# A minibinder against a Chitinophagales DNA glycosylase domain

The surface covered by this binder ran from the target's N-terminal helix, past an exposed tryptophan, to a C-terminal stretch where hydrophobic side chains lay among charged ones. The target was a formamidopyrimidine-DNA glycosylase catalytic domain-containing protein from Chitinophagales, and the 64-residue minibinder met it with two helices and the loop after each.

Target sequence: MPEGPSILHLRSELLPFKNKIVKKAGGYGPMPTKWINGKRLLDISTWGKHLLLVFPNGTVRVHLGLFGEVIINERKKINRSFFLEFAKDEINGYVVGAEKLKASPEEVYDWRVDILSKDFDADYIKI

Starting binder: QIYSFYEVLKLNDYLHDLHDKGKFSFSDKEIEFLKKQHRIVLKAKEEGITDLTKINIKDYPYLL

Nothing was measured in the laboratory: all structures and effects on binding were computed predictions. In each round a script made two replacements in the working design, the best binder up to that point, so each outcome belonged to a pair.

## Helix 1 and the loop after helix 2

Round 1 made H19Y+L52E. Binder H19, in helix 1, had rested on target D110 and V113, and loop residue L52 on target L8 and L116. The pair was predicted to be advantageous and entered the working design. Y19 also reached target W47, binder H16 gained hydrogen bonds to target D114 and the G48 backbone, and E52 kept only target L8. The larger ring at 19 may have outweighed the packing lost in the loop.

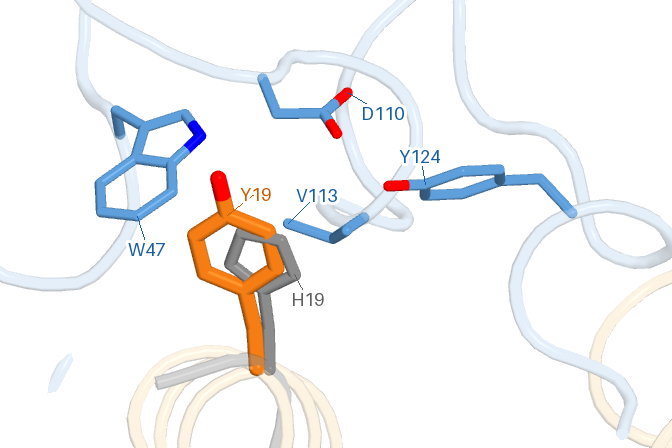
H19Y beside target W47, D110, V113 and Y124, with the old side chain gray, the new one orange and target residues blue. Dashes in these pictures mark polar contacts in a single prediction; some don't hold up in repeat predictions, and the text doesn't count them.

Round 2 tried L9I+F26Y. Binder L9, in helix 1, had touched target P5, L8 and L116, while F26, between the helices, lay against target I125. This was expected to hurt badly and was dropped. I9 exchanged target L116 for G4, and Y26 only grazed I125. Earlier branching at 9 or the added hydroxyl at 26 probably spoiled a hydrophobic fit.

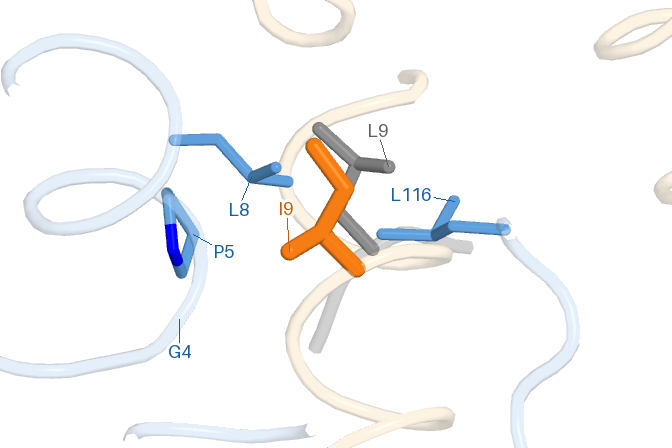
L9I among target G4, P5, L8 and L116.

In round 3, Y19F+D51E altered the binder tyrosine on target W47, D110 and V113, and the loop aspartate hydrogen-bonded to target H9 and S12. Predicted to be very damaging, it was not kept. F19 held only V113, and E51 bonded to target S6 instead. The missing hydroxyl may have unseated the ring, and the longer acid may have displaced the loop.

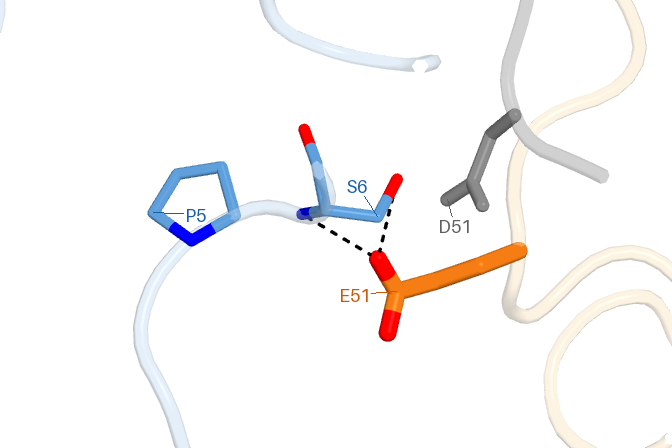
D51E near target P5 and S6, with the old binder laid onto the new pose.

Round 4 put D51A+E52I into that loop, where binder D51 had bonded to target H9 and S12 and E52 had touched target L8. The pair was expected to hurt greatly and was discarded. A51 made no lasting contact, I52 stayed on L8, and the binder's T50 backbone lost its bond to target R11. The aspartate's hydrogen bonds had plausibly held the loop in place.

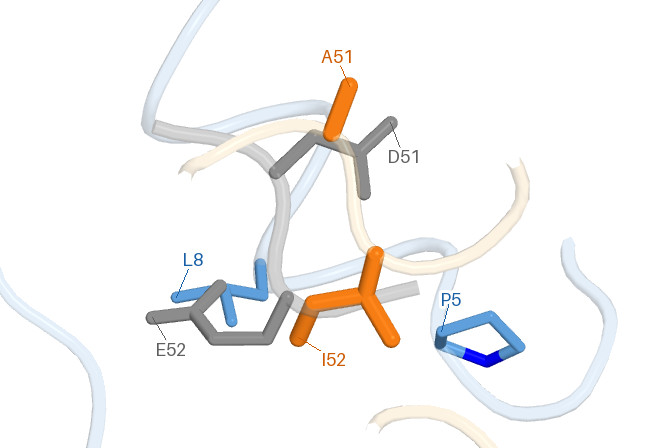
D51A+E52I near target P5 and L8, with the old binder superimposed on the new pose.

F26P+D51H, in round 5, replaced the binder ring on target I125 and the aspartate bonded to target H9 and S12. It was predicted to be severely damaging, so the working design stood. P26 skimmed target I125 and K126, while H51 leaned on H9 without the former hydrogen bonds. Binder Y19 left target W47 and binder F24 left target V113, suggesting that proline had disturbed its surroundings.

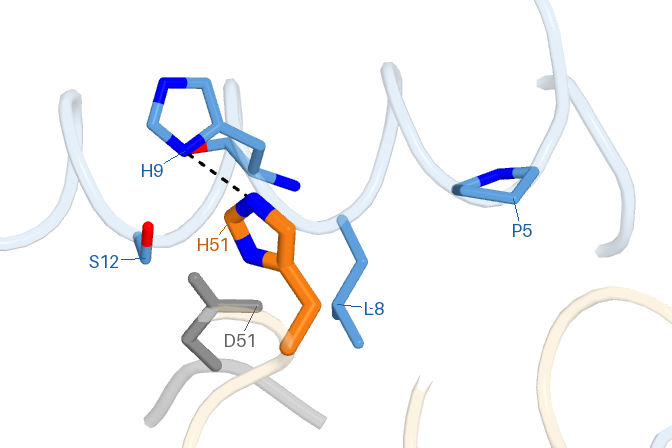
D51H with target P5, L8, H9 and S12, the old binder overlaid on the new pose.

## Around target W47 and the C-terminal patch

Round 6 introduced D20I+D28Q. Binder D20, in helix 1, had brushed target W47, and D28, in helix 2, had formed a salt bridge with target K126. The combination was expected to hurt and was set aside. I20 settled against W47, but Q28 hardly met K126, and binder H16 lost its bond to target D114. The added packing apparently did not repay the lost polar interactions.

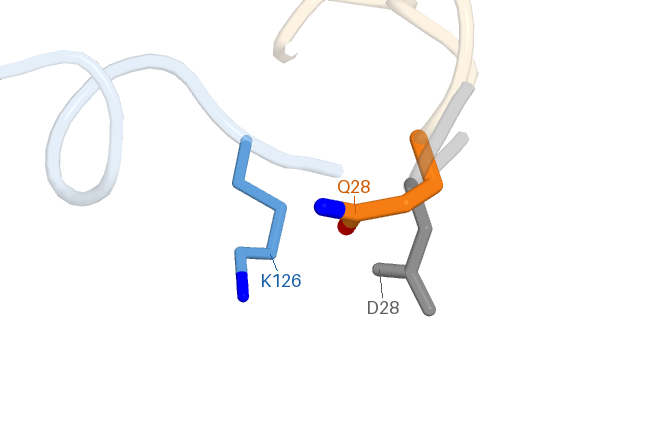
D28Q beside target K126.

Round 7 made Y6F+Y19R in helix 1. Binder Y6 had bonded to target E3 and covered P5, and Y19 had touched target W47, D110 and V113. These replacements were predicted to be highly damaging and went no further. F6 kept only P5. R19 left W47, formed a salt bridge with D110 and bonded to target Y124, but came close to target R112. Charge repulsion, lost ring packing or the missing E3 bond could each have contributed.

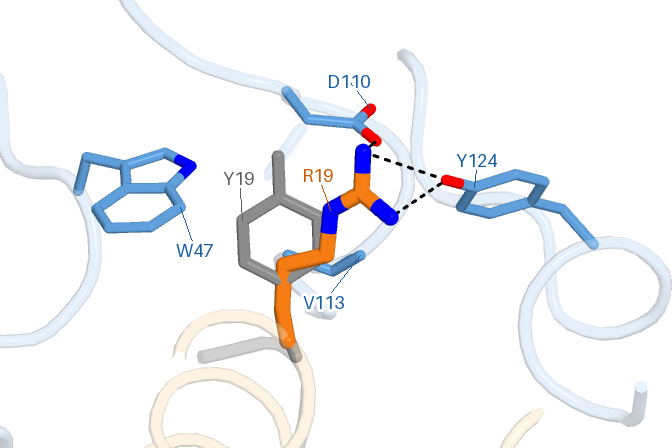
Y19R among target W47, D110, V113 and Y124.

L15I+Q37I followed in round 8. Binder L15, in helix 1, had only grazed target V113, I115, F120 and I125, and Q37, in helix 2, had grazed I115. The pair was predicted to be tolerated, with no clear change, and was not adopted. Binder I15 packed against V113, F120 and I125, and I37 against I115. Losses elsewhere, including the bond from binder D51 to target H9, may have offset these gains.

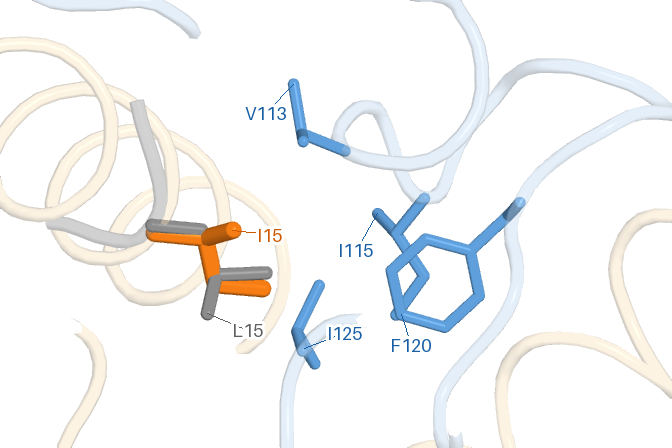
L15I facing target V113, I115, F120 and I125.

Round 9 placed F24G+S25A between the helices, where binder F24 had covered target V113 and I125 and S25 had brushed target I127. Expected to hurt substantially, the variant was left behind. G24 made only glancing contacts and A25 none that persisted. Glycine probably both uncovered the hydrophobic patch and loosened the loop.

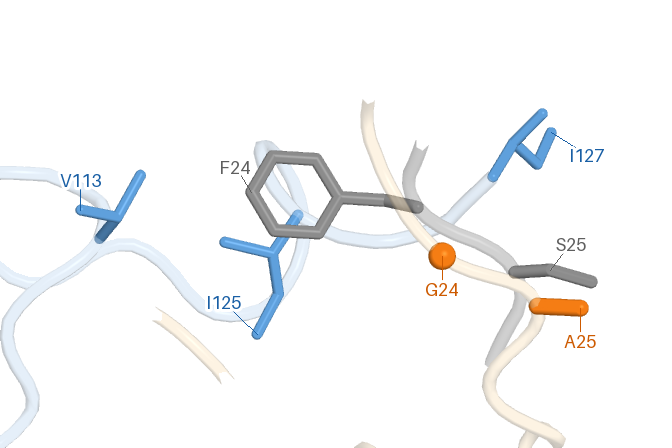
F24G+S25A near target V113, I125 and I127.

Round 10 tried L15F+F24R, at the binder leucine loosely facing that patch and the ring on target V113 and I125. It was predicted to be strongly damaging and was dropped. F15 scarcely reached I125, and R24 only skimmed target I125 and I127. A charged side chain seemed a poor substitute on this nonpolar surface, and a ring at 15 did not compensate.

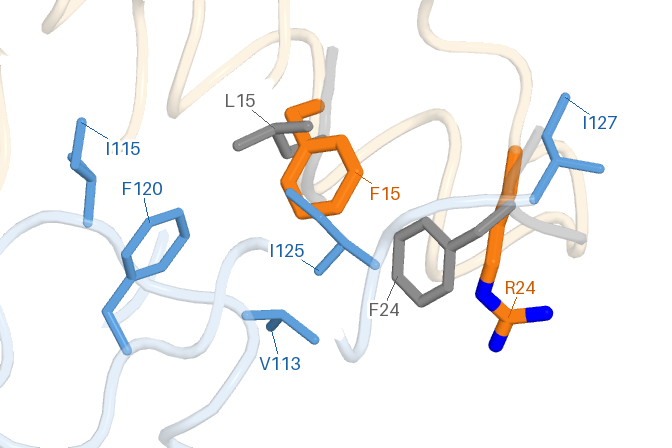
L15F+F24R with target V113, I115, F120, I125 and I127.

## Helix 2 and the contacts near the target's N-terminus

In round 11, K45M+T53L changed a helix 2 lysine bonded to the target's L116 backbone and a loop threonine resting on target P5. This was expected to hurt severely and was not retained. The binder shifted, leaving M45 hardly touching L116 and L53 without a stable partner. Methionine could not donate lysine's hydrogen bond, which may have released the helix, although leucine's bulk could also have moved the loop.

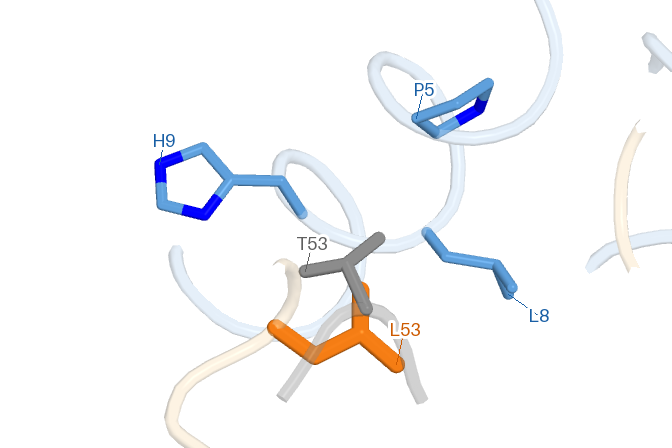
T53L near target P5, L8 and H9.

Round 12 combined Y6A+I31V. Binder Y6 had engaged target E3 and P5, and I31, in helix 2, had sat on target A122, I125 and K126. The pair was predicted to be damaging and was discarded. A6 lost steady contact, and V31 no longer reached I125. One or both side chains were probably too short to span the gap.

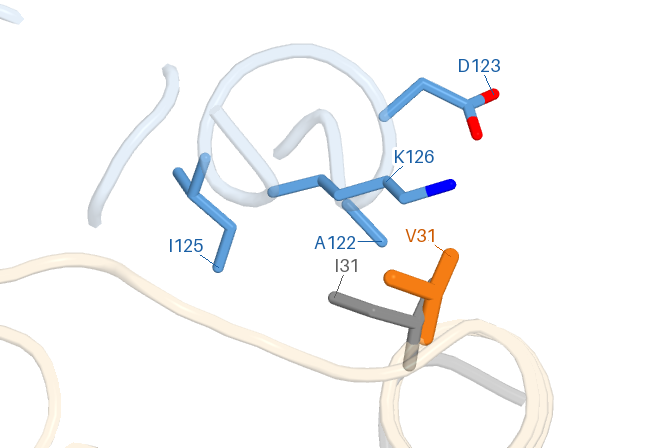
I31V beside target A122, D123, I125 and K126.

Round 13 made L15I+I31L, at the binder leucine loosely facing target V113, I115, F120 and I125 and the isoleucine on target A122, I125 and K126. It was predicted to be tolerated but essentially neutral, so the working design stayed. Binder I15 packed against V113 and I125, and L31 kept all of isoleucine's partners. Set beside valine, this suggested that reach mattered more than branching at 31.

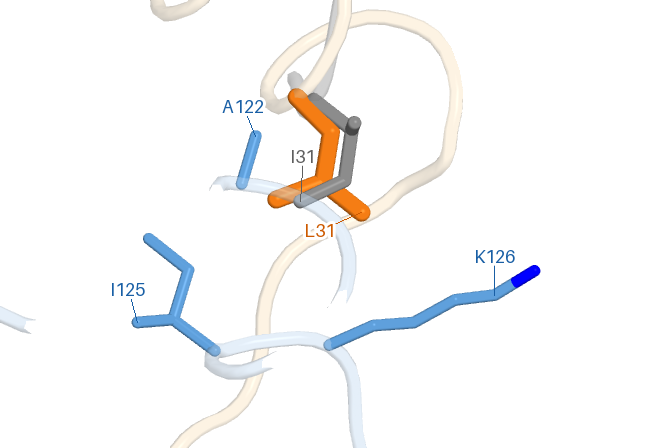
I31L against target A122, I125 and K126.

## The middle of helix 1

Round 14 tested D13E+L34M. Binder D13 had bonded to the target's G4 backbone, and L34, in helix 2, had touched target F120. The replacements were expected to hurt considerably and were not kept. E13 lay on target P5 without that bond, while M34 added target I125. Glutamate was perhaps too long for the backbone site, though methionine may also have displaced binder I31, which left target A122.

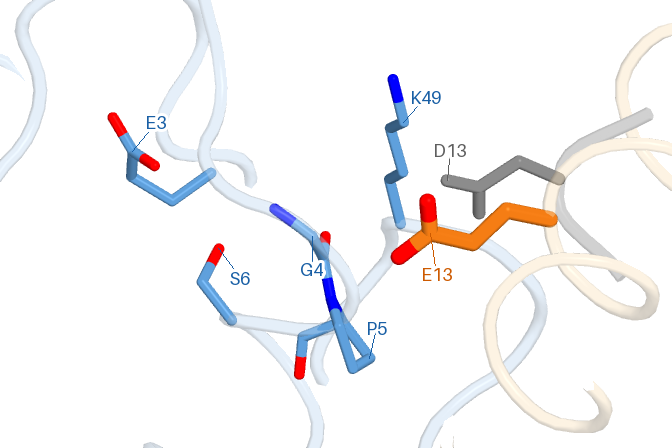
D13E among target E3, G4, P5, S6 and K49.

N12K+H16L came in round 15. Both binder residues had bonded to target D114; N12 also held the target's I115 backbone, while H16 held its G48 backbone and touched W47. The pair was predicted to be very damaging and was abandoned. The binder could not be placed reliably, so no new contacts could be read. Removing this buried-looking polar network was a plausible cause.

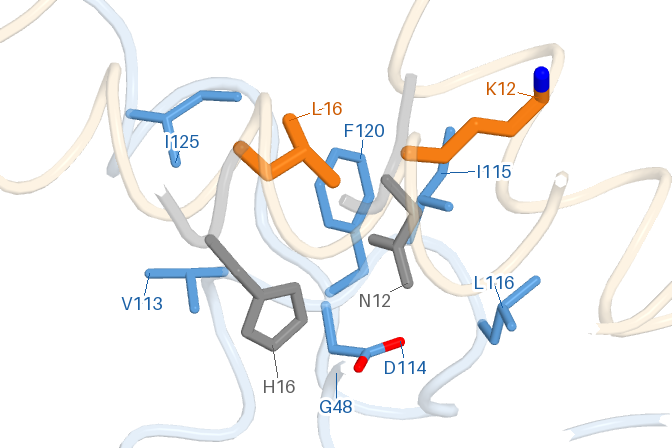
N12K+H16L laid onto the earlier design's pose, near target G48, V113, D114, I115 and L116.

Round 16 made F5M+L15I in helix 1. Binder F5 had no persistent target contact, and L15 lightly touched target V113, I115, F120 and I125. The pair was expected to help and joined the working design. Binder I15 packed against V113, F120 and I125, binder E52 reached target L116, and M5 remained off the interface. Closer packing may have contributed, but the earlier pairs containing L15I were neutral, and the contacts did not clearly explain the difference.

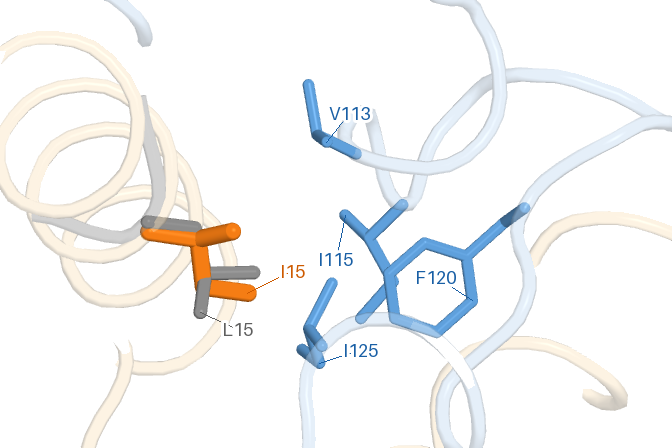
L15I with target V113, I115, F120 and I125.

## The interface as a whole

The best design carried F5M+L15I+H19Y+L52E. It was predicted to be far better than the starting binder, and its interface was modelled with confidence.

Final binder: QIYSMYEVLKLNDYIHDLYDKGKFSFSDKEIEFLKKQHRIVLKAKEEGITDETKINIKDYPYLL

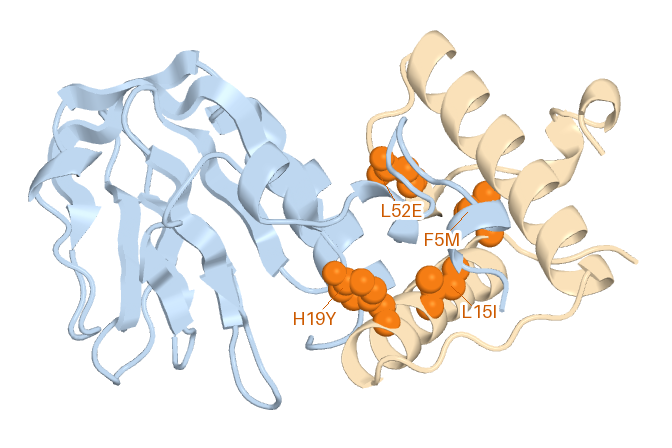
The final complex, with the target pale blue, the binder pale orange and side chains that differ from the start as orange spheres.

Within the limits of paired replacements, the predictions favored hydrophobic cover for target V113, F120 and I125: phenylalanine at binder 24 and 26, isoleucine at 15, leucine at 34, and isoleucine or leucine at 31. They also favored tyrosine at binder 19, spanning target W47, D110 and V113, and binder Y6 and L9 against the target's N-terminal helix.

Among polar residues, the favored designs kept binder N12 and H16 on target D114 and nearby backbone, short aspartates at 13 and 51 for target G4, H9 and S12, D28 opposite target K126, and K45 on the target's L116 backbone. The predictions argued against lengthening those aspartates, removing hydrogen-bonding groups, or exchanging interface rings for small or charged residues. Extra packing did not make up for such losses.